Client: The target is a ComF family protein from Bacteroidales, possibly a single domain of it: MKNPFATMKLSVVLKDFISLFYPQLCVGCSEALVGDELFFCSECLQQLPKTNHHLHPNNAAFEQLAGKFPIQKACAYLYYNKGGLGQTTITSIKYHGNIALGEWIGRYLAEELKSSGFFESIECIIPVPLHKSKLRKRGFNQSEAIAKGISAITGIPMETQTLYRKQANTTQTKKGLYDRWKNTEGLFLTKNNDQLANQHILLLDDVLTTGSTLEACARALLQTPNLKISVLTVAIA

The starting design is a 72-residue minibinder: NELLRFLSFLYLYKDDLDDNDEAIKELKKFARKLLKQNGDDEDLQDVIDAIDSDDDEELDQRILRAIRRARR

Consultant: Every structure and binding effect discussed here is a computational prediction, not a measurement.

Client: In the first trial, is the binder's Arg68Phe variant predicted to outperform the starting design?

Consultant: No, they are predicted to perform alike. Arg68, in the binder's fourth helix, rests against the target's Ala237, which phenylalanine only grazes. Binder Arg65 picks up contact with target Lys82, perhaps compensating. The starting design remains the running best.

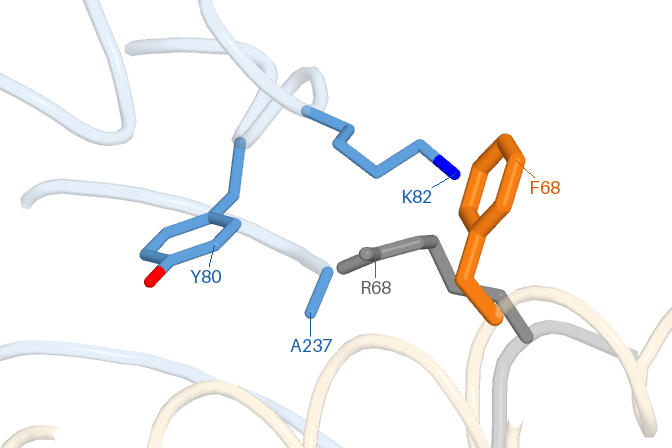
Arg68Phe near target Tyr80, Lys82 and Ala237, with the old side chain gray, the new one orange and target residues blue. Here and below, any dashes link polar atoms that lie close in one sampled model; the text follows the consensus of the predictions, so the two can differ.

Client: Is Phe9Trp, in the first helix, likely to gain or lose affinity?

Consultant: Likely neither, so it is set aside. Phenylalanine lies against the target's Leu177 and Trp181. Tryptophan keeps Trp181 and hydrogen-bonds to its backbone, but gives up Leu177, while binder Tyr11 loses its bond to target Lys94. It looks like an even trade.

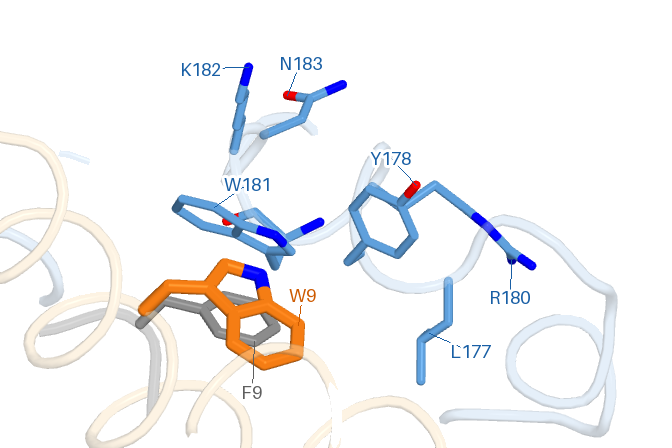
Phe9Trp with target Leu177, Tyr178 and Trp181.

Client: Where does Asp16Glu land relative to the running best?

Consultant: On par in the predictions, and it is not kept. Asp16, in the first helix, hydrogen-bonds to the target's His131, forms a salt bridge with Arg165 and touches Ala168. Glutamate preserves the charge, but its modelled placement is too uncertain to say which contacts survive.

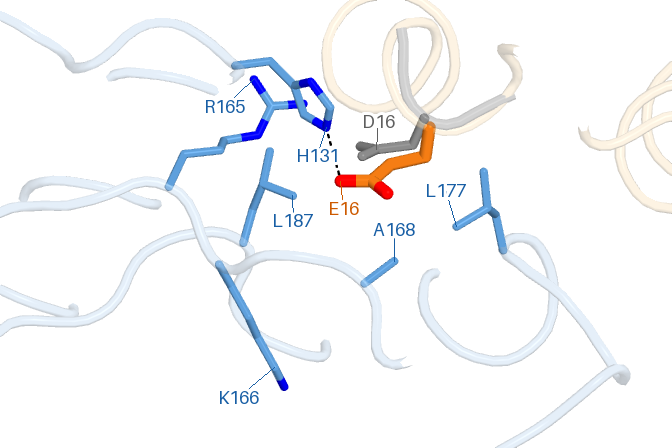
Asp16Glu with target His131, Arg165 and Ala168.

Client: Would you label Leu64Ile beneficial, detrimental or neutral?

Consultant: Beneficial, as predicted, making it the running best. Both side chains sit against the target's Tyr80 and Thr209 from the fourth helix. Elsewhere, binder Leu27 reaches target Leu177, and binder Arg68 bonds to Tyr80's backbone. Isoleucine branches closer to the main chain and may seat the helix differently, though its own contacts don't explain the gain.

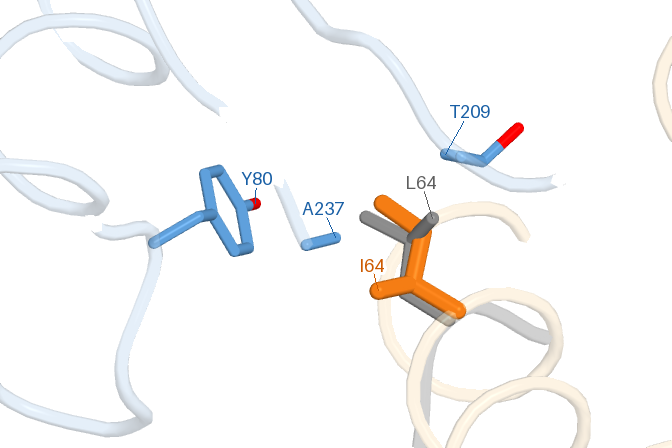
Leu64Ile with target Tyr80, Thr209 and Ala237.

Client: Should Ser8Gly outperform the running best?

Consultant: Yes, it is predicted to, and it carries forward. In the first helix, serine hydrogen-bonds to the target's Thr210 and Ser212, which glycine hardly brushes. However, binder Leu12 gains target Phe188, Glu22 meets target Lys174, and Asp60 forms a salt bridge with target Lys94. Removing the side chain may let the binder settle closer, outweighing the lost bonds.

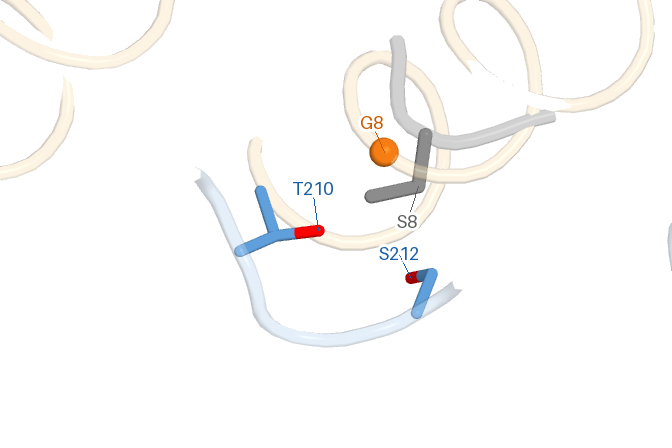
Ser8Gly with target Thr210 and Ser212.

Client: Would you expect Tyr11Asp/Asn20Ile to gain or lose affinity?

Consultant: It is expected to lose a great deal, so both swaps are dropped. Tyr11, in the first helix, bonds to the target's Lys94 and leans on Thr209; aspartate only bonds to Thr209. Loop residue Asn20 skims target Lys174, and isoleucine finds no lasting partner. The binder's Glu22 contact and Asp60 salt bridge also go. Losing tyrosine's reach is a plausible cause, but neither swap is isolated.

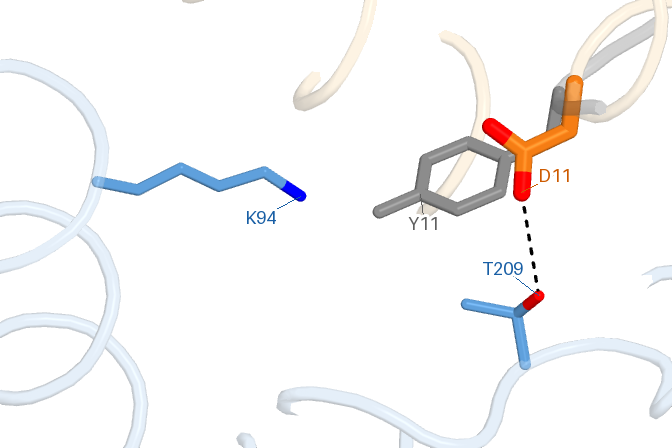
Tyr11Asp with target Lys94 and Thr209.

Client: Where does Ala23Leu, in the second helix, fall against the running best?

Consultant: Below it in predicted binding, and it is discarded. Alanine scarcely meets the target's Lys174 and Leu177, whereas leucine presses against both. The binder's phenylalanines gain contacts too, but its Asp16 leaves target Ala168. The extra bulk may shift the binder unfavorably; more contact need not mean a better fit.

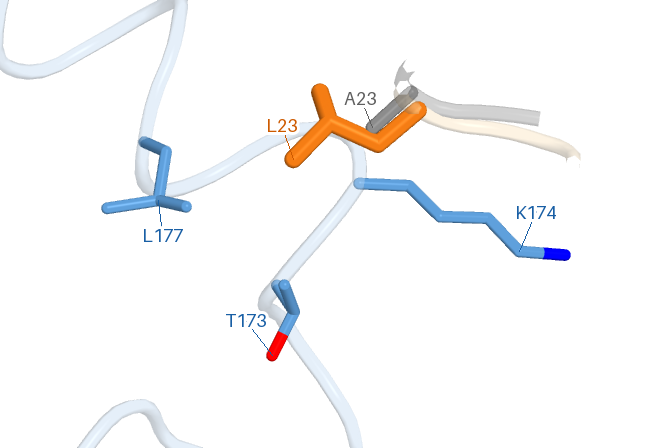
Ala23Leu with target Thr173, Lys174 and Leu177.

Client: Which label suits Glu22Leu: beneficial, detrimental or neutral?

Consultant: Neutral in the predictions, so the running best stands. Glu22, also in the second helix, touches the target's Lys174, while leucine holds no consistent contact. Binder Arg71 also loses a hydrogen bond to target Gln64. Neither interaction appears essential.

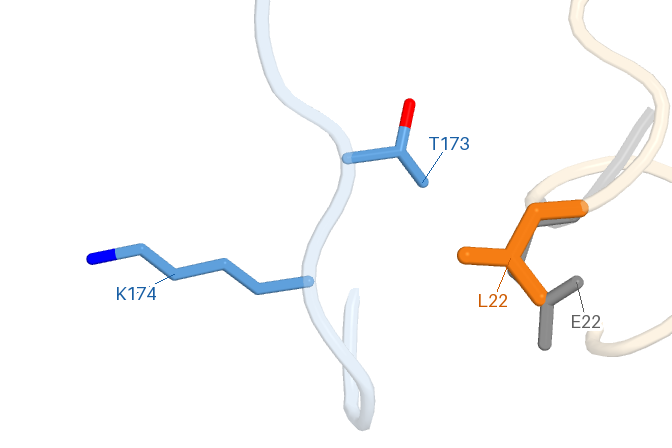
Glu22Leu with target Thr173 and Lys174.

Client: Is Gln61Ile/Arg65His, in the fourth helix, predicted to beat the running best?

Consultant: Yes, the modelled binding improves, and both swaps stay. Gln61 hydrogen-bonds to the target's Tyr80 and Gln87; isoleucine instead nestles against Thr91. Arg65 holds a positive charge near target Lys82, whereas the mostly uncharged histidine lies against that lysine and takes over bonding to Gln87. Binder Leu12 and Tyr13 also gain contacts. Less repulsion and new nonpolar packing could both help, but their shares are unknown.

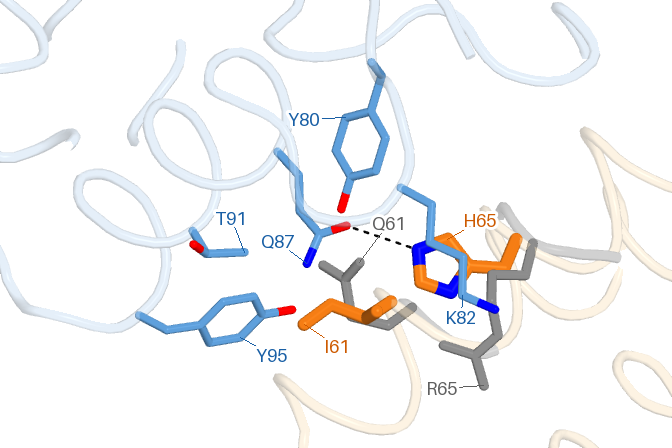
Gln61Ile/Arg65His with target Tyr80, Lys82, Gln87 and Thr91.

Client: Is affinity likely to rise or fall with Asp15Tyr?

Consultant: Likely to fall, so aspartate stays. From the first helix, it touches the target's His131 and forms a salt bridge with Lys134. Tyrosine still touches Lys134 and bonds to Tyr95 and Arg138, but lacks the charge. Binder Phe6, Phe9 and Tyr13 also lose interactions with target Tyr178 or Trp181, suggesting that the large ring displaces the helix.

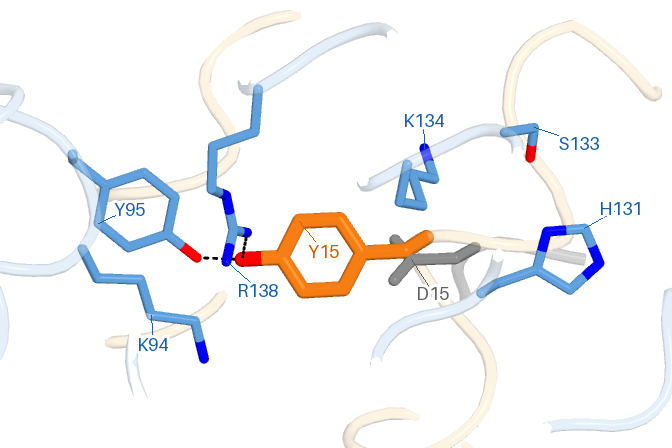
Asp15Tyr with target Tyr95, His131, Lys134 and Arg138.

Client: How does Leu12Tyr/Ile67Lys compare with the running best?

Consultant: It is predicted to land far below and is dropped. Leu12, in the first helix, sits among the target's Thr184, Leu187, Phe188 and Thr213, its backbone bonded to Arg165. Ile67, in the fourth, covers target Thr209 and Thr210. Neither replacement can be placed reliably. Tyrosine might crowd the pocket, or lysine might bury a charge, but this pair cannot tell us which.

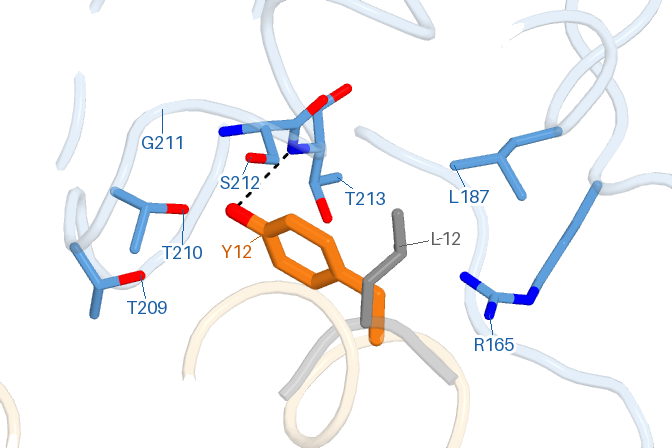
Leu12Tyr with target Arg165, Leu187 and Thr213.

Client: Is Leu27Phe/Arg68Ile beneficial, detrimental or neutral?

Consultant: Predicted beneficial, and it becomes the running best. In the second helix, Leu27 touches the target's Leu177, while phenylalanine meets Trp181, a suitable aromatic partner. Ile68 keeps target Ala237 but gives up arginine's bonds to Asn81 and Tyr80's backbone. Binder Asp43 now pairs with target Lys82, and Asp18 replaces Asp15 in pairing with target Lys134. Either swap could be responsible.

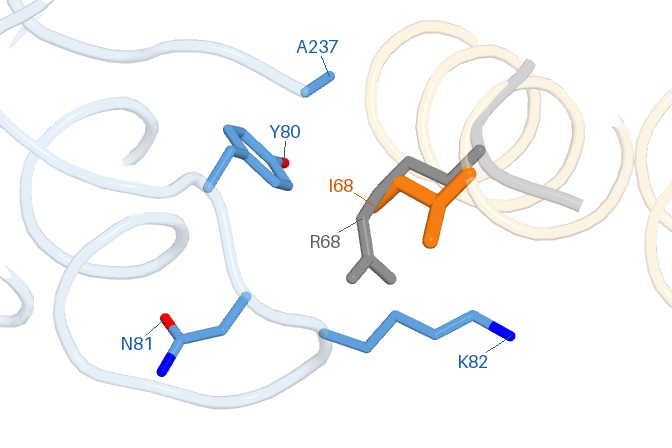
Arg68Ile with target Tyr80, Asn81, Lys82 and Ala237.

Client: Do the predictions put Phe27Tyr/Glu57Asp ahead of the running best?

Consultant: No, it is predicted to underperform, and neither swap stays. Tyr27 contacts the target's Leu177 instead of Trp181. In the fourth helix, Asp57 keeps target Tyr95 but loses glutamate's bond to His96, presumably being too short. Binder Tyr13 also leaves Trp181, and Lys14 approaches target Lys134, a like charge. The cost cannot be assigned to one swap.

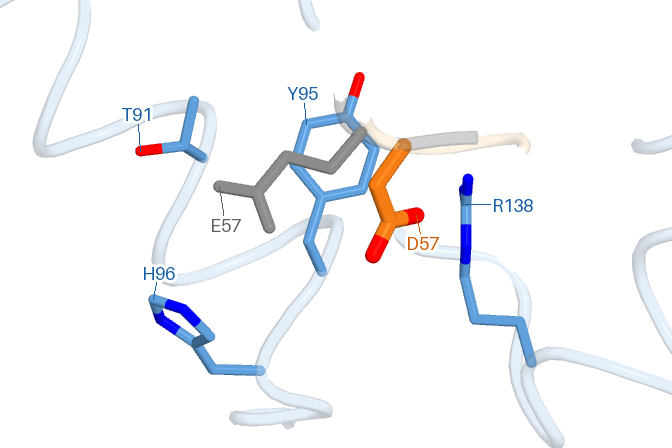
Glu57Asp with target Tyr95 and His96.

Client: Should Asp16Glu/Asp18Leu gain or lose affinity?

Consultant: It is expected to lose affinity and is set aside. Glu16 retains the salt bridge to the target's Arg165, but not aspartate's contacts with His131 and Ala168. In the following loop, leucine forfeits Asp18's salt bridge to target Lys134 and finds no stable partner, though binder Asp15 resumes that pairing. Asp16Glu alone looked neutral, which casts suspicion on Asp18Leu, but that was in an earlier design.

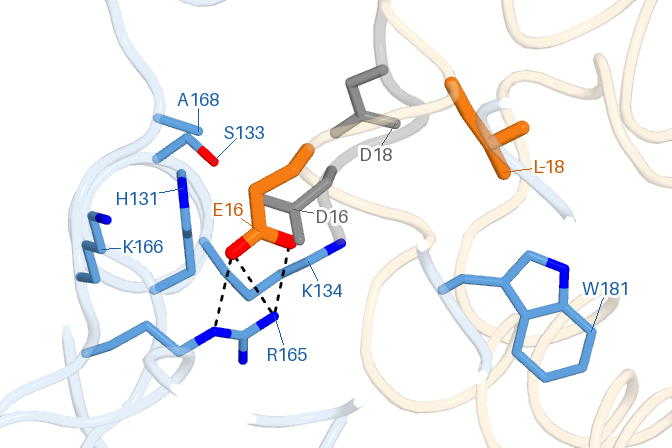
Asp16Glu/Asp18Leu with target His131, Lys134, Arg165 and Ala168.

Client: Where does Gly8Ser/His65Asn land?

Consultant: Below the running best, by prediction, so it is dropped. Serine regains a hydrogen bond and packing with the target's Thr210, where glycine makes little contact. Asparagine stays against target Lys82 but loses histidine's bond to Gln87. This agrees with the earlier preference for glycine, though both swaps may contribute.

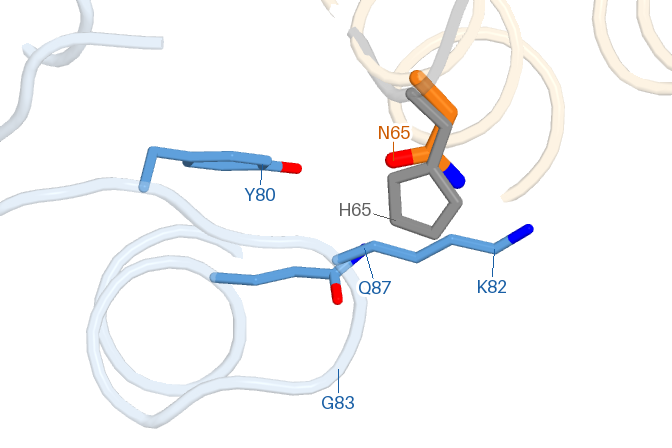
His65Asn with target Lys82 and Gln87.

Client: Which label fits Asp60Glu, in the fourth helix?

Consultant: Neutral, as modelled, so aspartate stays. Both acids form a salt bridge with the target's Lys94, and both bond to and rest on Tyr95. Glutamate adds packing against Lys94 but approaches the negative target Asp206, while binder Tyr11 loses its Lys94 bond. These effects may cancel.

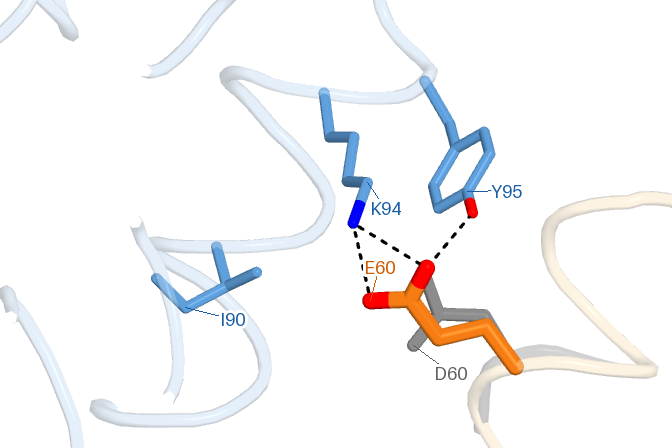
Asp60Glu with target Lys94 and Tyr95.

Client: Is Asp60Val expected to outperform the running best?

Consultant: No, its predicted binding is far weaker, and it is discarded. No trustworthy arrangement emerges, but valine can supply neither the salt bridge to the target's Lys94 nor the hydrogen bond to Tyr95. Since glutamate is tolerated, the acidic group is probably what matters.

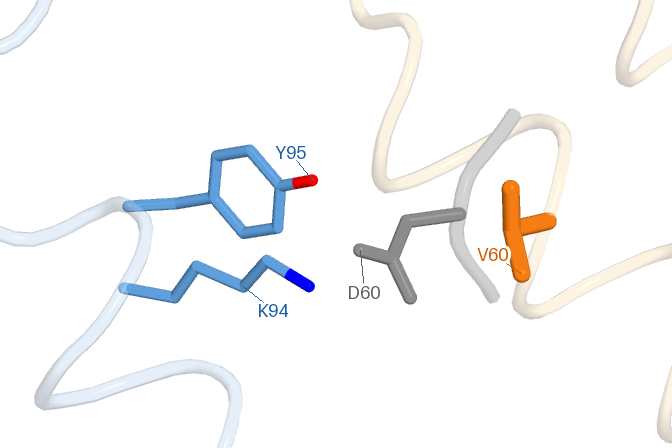
Asp60Val laid onto the earlier design's pose, with target Lys94 and Tyr95.

Client: Is Phe9Trp/Glu57Trp likely to gain or lose affinity?

Consultant: Likely to lose it, leaving the running best unchanged. Phe9 now touches the target's Tyr178, Lys182 and Thr184; tryptophan touches Trp181 and Lys182. Trp57 keeps target Tyr95 but loses glutamate's His96 bond. Binder Tyr11, Asp18 and Phe30 lose interactions as well. Phe9Trp was neutral earlier, and both variants that replace Glu57 fare worse, hinting that glutamate matters, although it is never swapped alone.

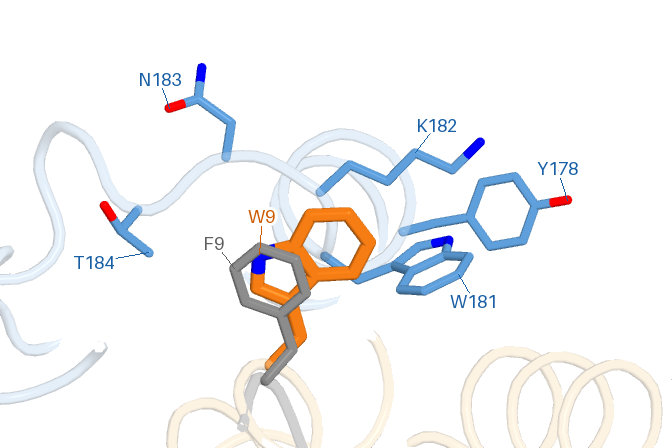
Phe9Trp with target Tyr178, Trp181, Lys182 and Thr184.

Client: Which design is best overall?

Consultant: The one carrying Ser8Gly/Leu27Phe/Gln61Ile/Leu64Ile/Arg65His/Arg68Ile. It is predicted to bind far better than the starting design, with a confidently modelled interface.

Its sequence is: NELLRFLGFLYLYKDDLDDNDEAIKEFKKFARKLLKQNGDDEDLQDVIDAIDSDDDEELDIRIIHAIIRARR

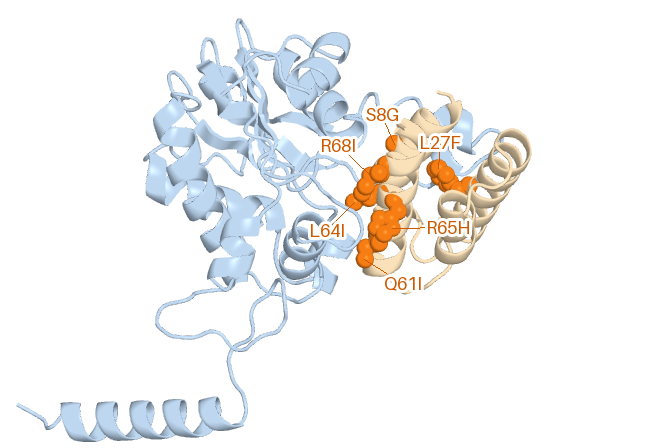
The final complex, with the target pale blue, the binder pale orange and side chains that differ from the start as orange spheres.

Client: What does this target want from a binder?

Consultant: The predictions favor an interface carried mainly by the first and fourth helices. In the first, they favor glycine at position 8, Leu12 in the pocket by target Leu187 and Thr213, and Tyr11 reaching target Lys94. Acids at binder positions 15, 16 and 18 suit the area around the target's Lys134 and Arg165. Binder Phe6, Phe9 and Tyr13, joined by Phe27 and Phe30 from the second helix, cover the target's Tyr178 and Trp181.

In the fourth helix, the clearest preference is an acid at 60, facing target Lys94 and Tyr95. Binder Asp56 pairs with target Lys134 and Lys137, and Glu57 reaches target His96. Isoleucines at 61, 64, 67 and 68 supply nonpolar packing, with His65 replacing a positive charge beside target Lys82. Of these fourth-helix positions, only 60, 64 and 68 are swapped singly, so the others are less certain.

The predictions argue against valine at 60, leucine at 23 and tyrosine at 15, and strongly against the pairs Tyr11Asp/Asn20Ile and Leu12Tyr/Ile67Lys. Overall, they favor close fit and matched charges over added bulk.